User: What is the target?

Advisor: It is a ricin B lectin domain-containing protein from Actinoplanes, possibly just one domain of it.

User: Here are the target and a 79-residue minibinder.

Target: MPRLPRVLAALVAGTTAFAPVPAPPPLHQGRVFTKADDTRCLTGGAVGALLSVRACDDQTPGQRWYQASTGALYNGLNCIRAEGALVRVAACNGGDPAQDWWFIEEIRSGRYGPCLTDEGDGTVRLQPCTWTLNQKWISSS

Starting binder: MEELREFINSLNSENLSAEELKERAEELVEAMASAPEDDYYYKLFKIAYKEFKKAKSEKRMRALAVEMAELYYHYLQSQ

Backbone model:
């Protein structure tokens, strides 16, 4: 059995129909900040911490992110969880729909849910999506 | 890396059984066996594998196998 991967099956499966093979979503990782201000980073921390935006700084814990294809958003080795309009760091739990995030540009709680918003005062909240720059997030890895 | 990308695509596009998904996950575990214990992608990989072993549906097993493969990809890119 080959060690990795089964190359030929993937190529054939994608070529016979007009419908495209679904691409995996892009991965976001590293620092995360809005298009409005790349000097302040999305910041978590220990389990229970509220998400905030703080100055981007390698000495500040809780500024390392990884978007998993499962919908989890890792903050360090933990995940984040929606709690109404607040978002907290939590132990990762894939069965919890409040830990399912959709991050293209907006970071949505669930595919159709509200948008993570930089409120401008260091706080972060889930709000109706307005497509403004303070709801459009980028990662830098 | 193209072989790994195609591996990931096959996980998404094929109707793999639970047994086939377990085989693919074990290939990834073997591929990561030499990673340093303090590597961030390896730490996340181990978390994903723990969730994979607990998964109760083929849909969730598939999603976790894809996550494991993507973490292996990022580990390789970071070397």
């Amino acid at each position: 059995m080959p060690r990795l991967p089964r190359v030929l099956a993937a190529l054939v499966a994608g070529t016979t129909a007009f419908a495209p093979v679904p691409a995996p979503p892009p991965l976001h990782q590293g620092r995360v900040f809005t298009k409005a201000d790349d000097t302040r980073c999305l910041t978590g921390g220990a389990v229970g911490a509220l998400l905030s935006v703080r100055a981007c700084d390698d000495q500040t814990p809780g500024q390392r992110w990884y978007q998993a294809s499962t919908g989890a958003l890792y903050n360090g080795l933990n995940c984040i969880r929606a709690e109404g309009a607040l978002v907290r760091v939590a132990a990762c739990n894939g069965g919890d729909p409040a830990q399912d995030w959709w991050f293209i540009e907006e970071i949505r709680s669930g595919r159709y849910g509200p948008c993570l918003t930089d409120e401008g005062d260091g706080t972060v909240r889930l709000q109706p999506c307005t497509w403004t720059l303070n709801q459009k997030w980028i990662s830098s890895s | 890396m193209e072989e790994l990308r195609e591996f990931i695509n096959s996980l998404n596009s094929e109707n793999l059984s639970a047994e086939e998904l377990k085989e693919r996950a074990e290939e990834l575990v073997e591929a990561m066996a030499s990673a340093p214990e303090d590597d961030y992608y390896y730490k996340l990989f181990k978390i994903a594998y723990k969730e994979f072993k607990k998964a109760k549906s083929e849909k969730r097993m598939r999603a976790l196998a894809v996550e494991m493969a993507e973490l292996y990809y990022h580990y390789l890119q970071s070397q």

Where is the site?

Advisor: The binder's third and fourth helices cover the target's strand residues Tyr66, Ala68 and Tyr74, along with loop residues such as Ser69, Thr70 and Leu77. Its first two helices meet the target's N-terminal stretch. All structures and binding effects here are computational predictions, with no experimental measurements behind them.

User: What does V66L + E67D do to the starting binder?

Advisor: The pair is predicted to impair binding severely, and no reliable pose emerges. Both changes lie in helix 4, where Val66 grazes the target's Ser69, and Glu67 hydrogen-bonds to the target's Thr70 and Tyr74. One side chain grows while its neighbor shortens, and their effects can't be separated. The start remains the working design.

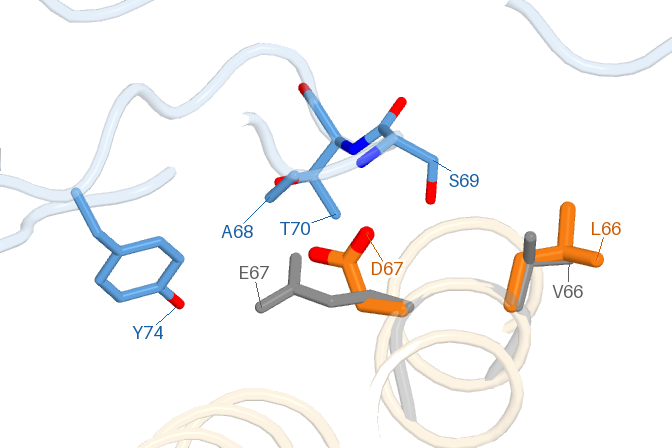
V66L + E67D beside target Ala68, Ser69, Thr70 and Tyr74, with old side chains gray, new ones orange and target residues blue. Only one of the repeated predictions is pictured each time, with dashes for its possible hydrogen bonds; the text counts only contacts that most of the models share.

User: How about K43Q + H74F?

Advisor: This mutant underperforms in silico and is dropped. In the working design, Lys43 of helix 3 lies against the target's Leu77, and His74 of helix 4 against the target's Leu27 and Tyr66. The changes remove a charge and a polar ring, but the resulting placement is too uncertain to interpret.

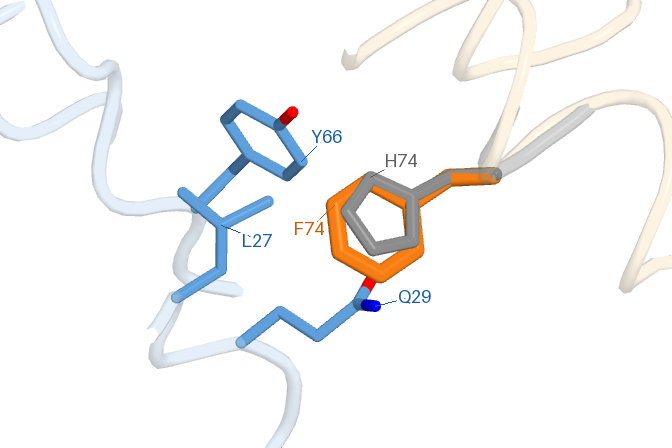
H74F near target Leu27, Gln29 and Tyr66.

User: And H74F alone?

Advisor: Computed binding goes down sharply, again without a trustworthy pose, so His74 stays. Phenylalanine might seem suited to the target's Leu27 and Tyr66, but it is larger and lacks histidine's ring nitrogens. The position probably needs the smaller or more polar ring.

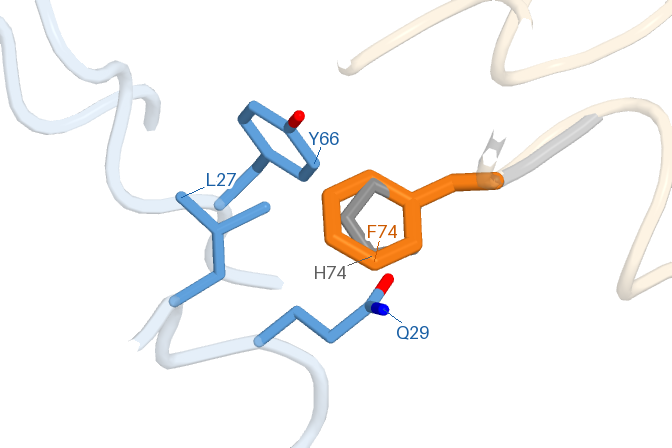
H74F on its own, with target Leu27, Gln29 and Tyr66.

User: What happens with N9V?

Advisor: Computed binding is essentially unchanged. Asn9, in helix 1, has no lasting contact with the target, and valine only brushes the target's Val21. So marginal a hydrophobic contact seems to add little, and the change isn't kept.

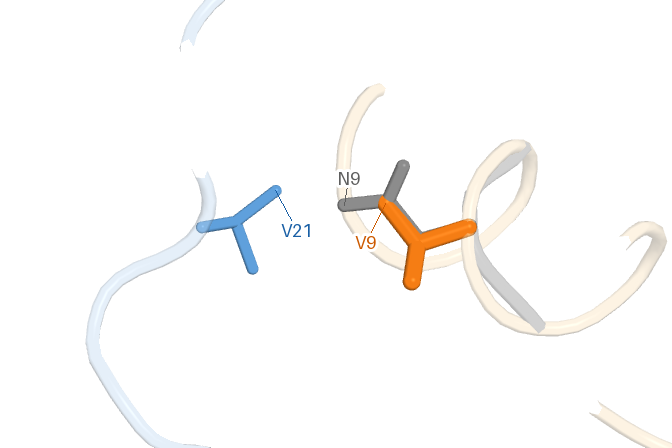
N9V beside target Val21.

User: What about E70N?

Advisor: E70N is predicted to boost binding. This helix 4 position hydrogen-bonds to the target's Ser69 with either side chain, but the binder's nearby Glu67 switches partners. It leaves its hydrogen bonds with the target's Thr70 and Tyr74 for new ones with the target's Tyr66 and Ser69 backbone, and also rests against that tyrosine. A shorter, neutral neighbor may let Glu67 settle more favorably. This becomes the working design.

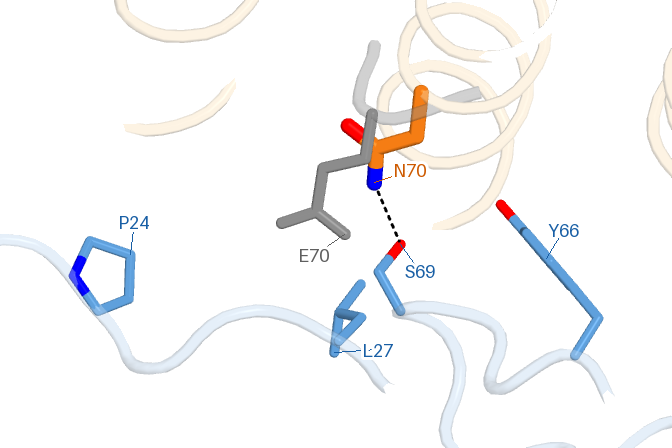
E70N among target Pro24, Leu27, Tyr66 and Ser69.

User: What does F7Y + E67D do on that background?

Advisor: It outperforms the working design in silico, and both changes are carried forward. In helix 1, Phe7 touches the target's Leu4, whereas Tyr7 finds no steady partner. Asp67 keeps the hydrogen bonds to the target's Tyr66 and Ser69.

The pose shifts, bringing the binder's Ala63 against the target's Ser69 and Thr70, and its Val66 against that serine. Some contacts go, including the hydrogen bond from the binder's Asn70. A shorter acid may draw helix 4 closer to this loop, though neither change is tested alone. Aspartate can evidently work here, so V66L or the different background may explain the first mutant.

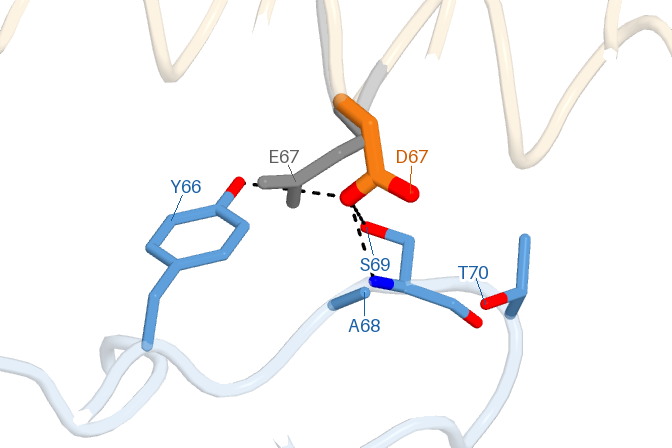
E67D with target Tyr66, Ala68, Ser69 and Thr70.

User: How does E27R + D67N fare?

Advisor: Computed binding drops steeply, with no dependable pose, and the mutant is set aside. Glu27 in helix 2 has no stable target contact at this stage, while Asp67 hydrogen-bonds to the target's Tyr66 and Ser69. Asparagine keeps the size but loses the charge, which could weaken those bonds. The charge reversal at binder position 27 may also contribute.

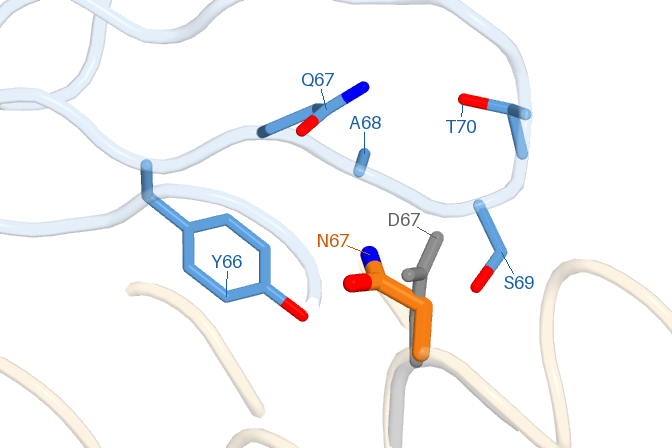
D67N near target Tyr66, Gln67, Ala68, Ser69 and Thr70.

User: And Y7I + A63D?

Advisor: Together they are predicted to diminish binding, so neither is adopted. The pose moves, Ile7 regains contact with the target's Leu4, and Asp63 in helix 4 meets the target's Ser69 and Thr70 just as alanine does. The contacts don't explain the decline, though a charge may be costly in a spot that suits a methyl group.

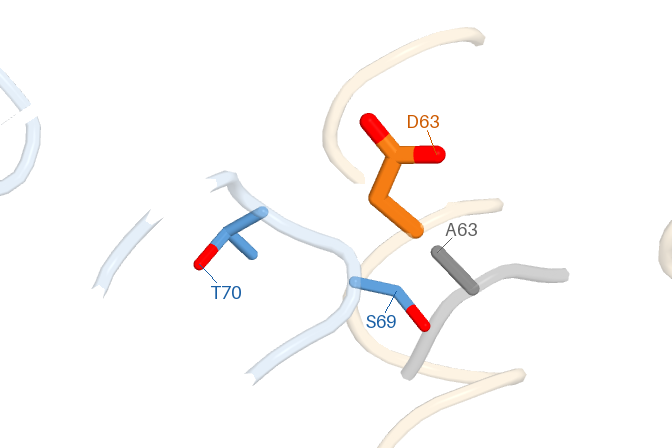
A63D against target Ser69 and Thr70.

User: What about L44M + V66H?

Advisor: This mutant badly underperforms in silico, and its position on the target is unresolved. Leu44 of helix 3 nestles among the target's Tyr66, Tyr74 and Leu77, and the binder's Val66 sits against the target's Ser69. Flexible methionine may fit the hydrophobic patch less well, or histidine may crowd the loop. Both original residues stay.

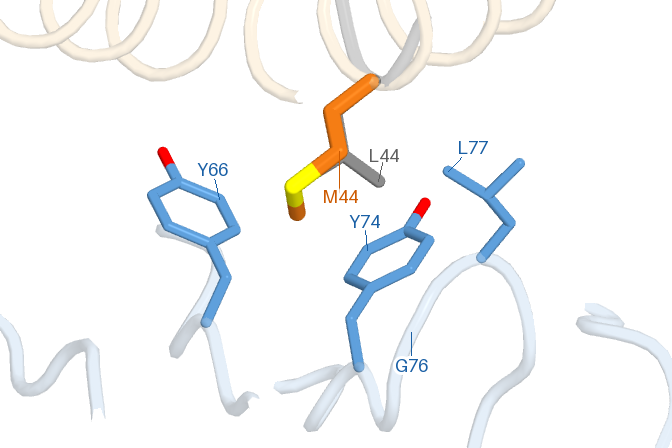
L44M amid target Tyr66, Tyr74, Gly76 and Leu77.

User: What comes of Y40K + V66S?

Advisor: A large fall in computed binding rules it out, and no convincing pose remains. Tyr40 in helix 3 lies across the target's Arg64, Gly76 and Leu77 and hydrogen-bonds to the Gly76 backbone. Lysine would replace that ring with a positive charge near an arginine, while serine would offer the target's Ser69 less surface than valine. Either could matter.

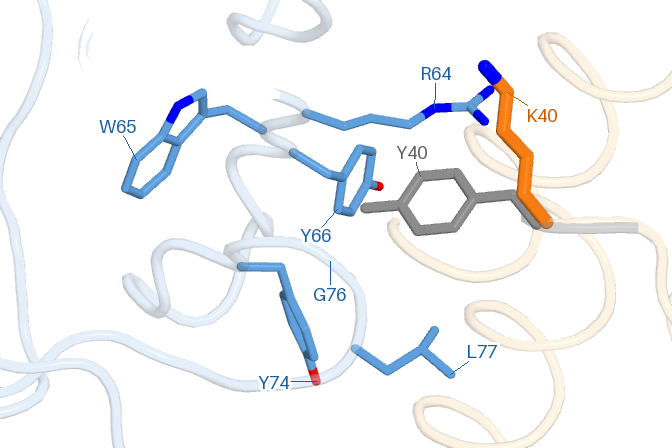
Y40K near target Arg64, Tyr66, Gly76 and Leu77.

User: And E3Y + Y40I?

Advisor: These changes are predicted to impair binding greatly and are discarded. In helix 1, Glu3 touches only the target's Leu4, while Tyr3 spans the target's Arg3, Leu4 and Pro5 and adds a backbone hydrogen bond. Ile40, however, keeps only the target's Leu77, and the binder's Ile47 loses touch with that leucine. Losing Tyr40's ring and hydroxyl plausibly outweighs the extra N-terminal contacts.

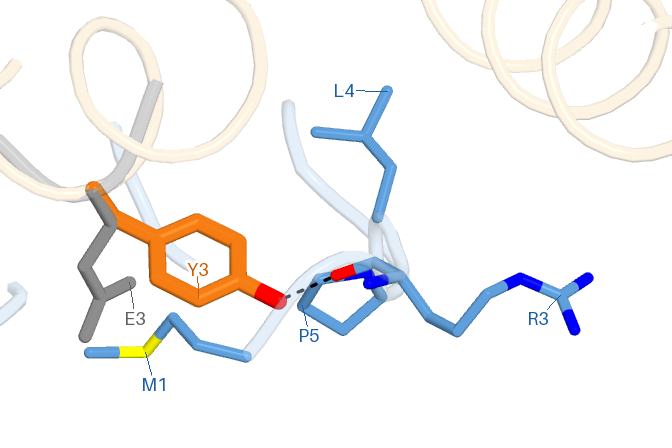
E3Y alongside target Met1, Arg3, Leu4 and Pro5.

User: What does S34D do?

Advisor: It performs about like the working design in silico and isn't retained. Neither residue in this binder loop engages the target steadily, which probably explains the tolerance. The pose shifts and the binder's Tyr7 reaches the target's Val7, with no evident benefit.

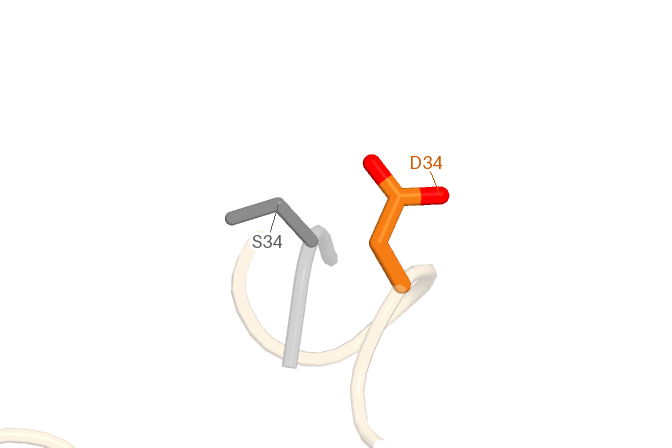
S34D, with no target residue close enough to draw.

User: How about E3W + R24W?

Advisor: Computed binding holds roughly level, so the working design stands. Trp3 contacts the target's Leu4, as glutamate does. Trp24 in helix 2 reaches the target's Pro5, where arginine has no regular partner. In the shifted pose, the binder's Tyr7 also meets that proline, and its Asn70 hydrogen-bonds to the target's Tyr66. Added contacts evidently need not raise predicted binding.

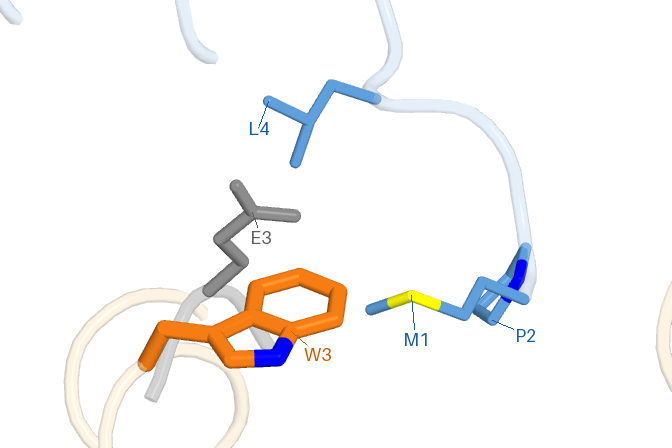
E3W near target Met1, Pro2 and Leu4.

User: What about Y40D + D67M?

Advisor: Computed binding goes far down, leaving no credible pose, and the pair is rejected. Aspartate lacks the broad ring that Tyr40 lays over the target's Arg64, Gly76 and Leu77. Methionine can't reproduce Asp67's hydrogen bonds to the target's Tyr66 and Ser69. Both losses are plausible causes.

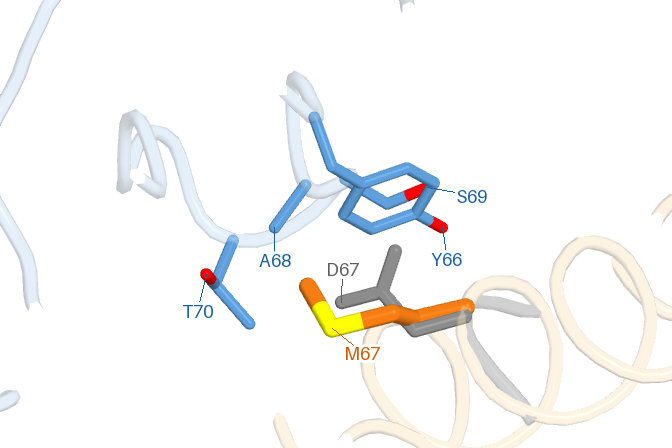
D67M beside target Tyr66, Ala68, Ser69 and Thr70.

User: And R24H + M61K?

Advisor: This pair is predicted to improve binding and joins the working design. The pose adjusts, and His24, unlike arginine, rests on the target's Pro2 and hydrogen-bonds to its backbone. A compact polar ring suits a proline with an exposed carbonyl. Position 61, in helix 4, has no consistent target contact before or after. His24 is thus the likelier contributor, although it isn't isolated.

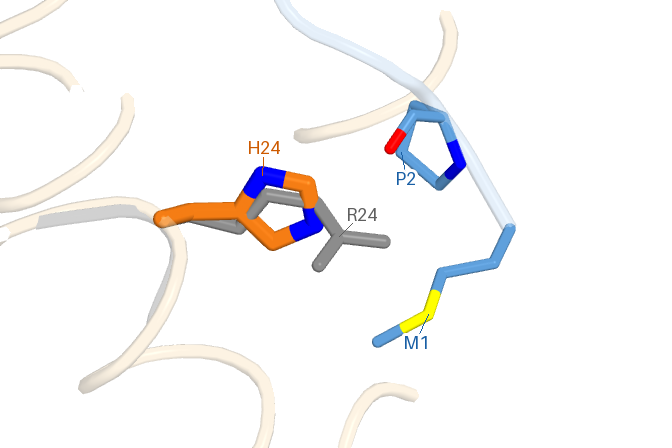
R24H with target Met1 and Pro2.

User: What happens with S10V + L44E?

Advisor: The mutant is predicted to diminish binding drastically, has no well-defined pose and isn't kept. Ser10 in helix 1 now touches the target's Pro2, where valine would add bulk. Glutamate at binder position 44 would push a charge among the target's Tyr66, Tyr74 and Leu77. That is the more obvious liability, though the serine change may share the blame.

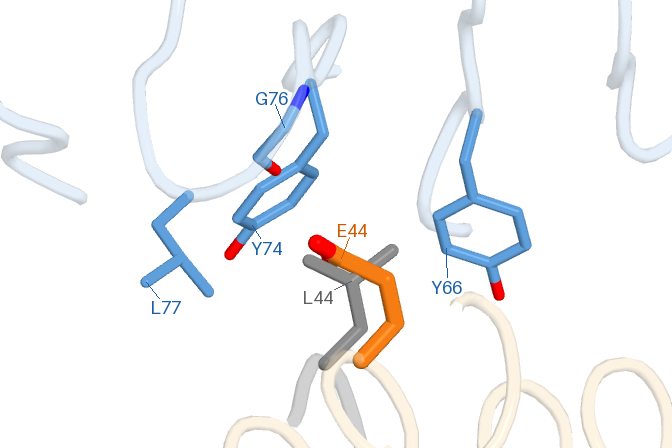
L44E among target Tyr66, Tyr74, Gly76 and Leu77.

User: How does E14Q + L64M do?

Advisor: It underperforms in silico by a wide margin and is left behind. Glu14, in a binder loop, contacts the target's Pro2, whereas Gln14 merely skims the target's Leu11. Met64 in helix 4 keeps leucine's contact with the target's Thr70, but the binder's Ala63 and Val66 come away from that loop. These conservative changes seem to loosen two parts of the interface.

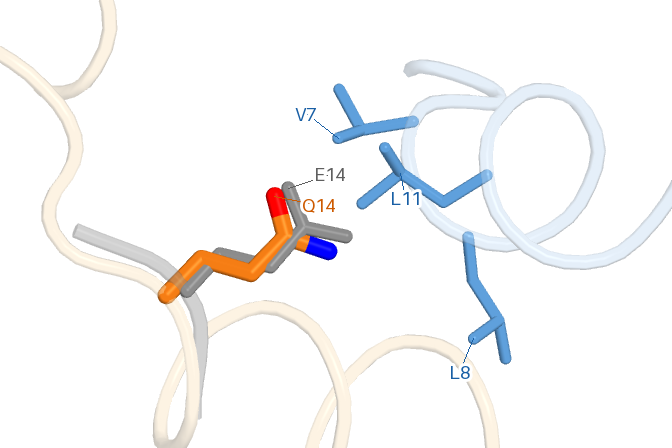
E14Q near target Val7, Leu8 and Leu11.

User: Which design is best overall?

Advisor: The one carrying F7Y + R24H + M61K + E67D + E70N. It far outperforms the start in silico, with a confidently modelled interface in which its Tyr7 now lies along the target's Pro2 through Pro5.

Final binder: MEELREYINSLNSENLSAEELKEHAEELVEAMASAPEDDYYYKLFKIAYKEFKKAKSEKRKRALAVDMANLYYHYLQSQ

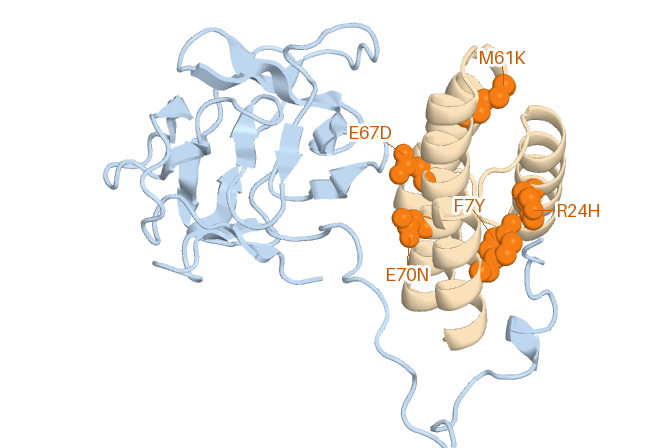
The final complex, with the target pale blue, the binder pale orange and side chains that differ from the start as orange spheres.

User: So what does this target want from a binder?

Advisor: On helix 3, the predictions favor Leu44 in the target's Tyr66, Tyr74 and Leu77 patch, and Tyr40 for its ring contacts and hydrogen bond to the target's Gly76 backbone.

On helix 4, they favor an acid at position 67, aspartate in the best design, to bond with the target's Tyr66 and Ser69. Around it go small Ala63, compact Val66 and neutral Asn70, with His74 further along. Only the preferences for Asn70 and His74 rest on single changes; the rest are inferred from pairs.

At the target's N-terminus, they favor the binder's His24 against Pro2, supported by its Tyr7 and Glu14. Large aromatics at binder positions 3 and 24 bring no computed gain together. The things to avoid are phenylalanine at binder position 74 and, more tentatively, charge at 44 or 63, losing the acid at 67, and replacing Tyr40 or Val66.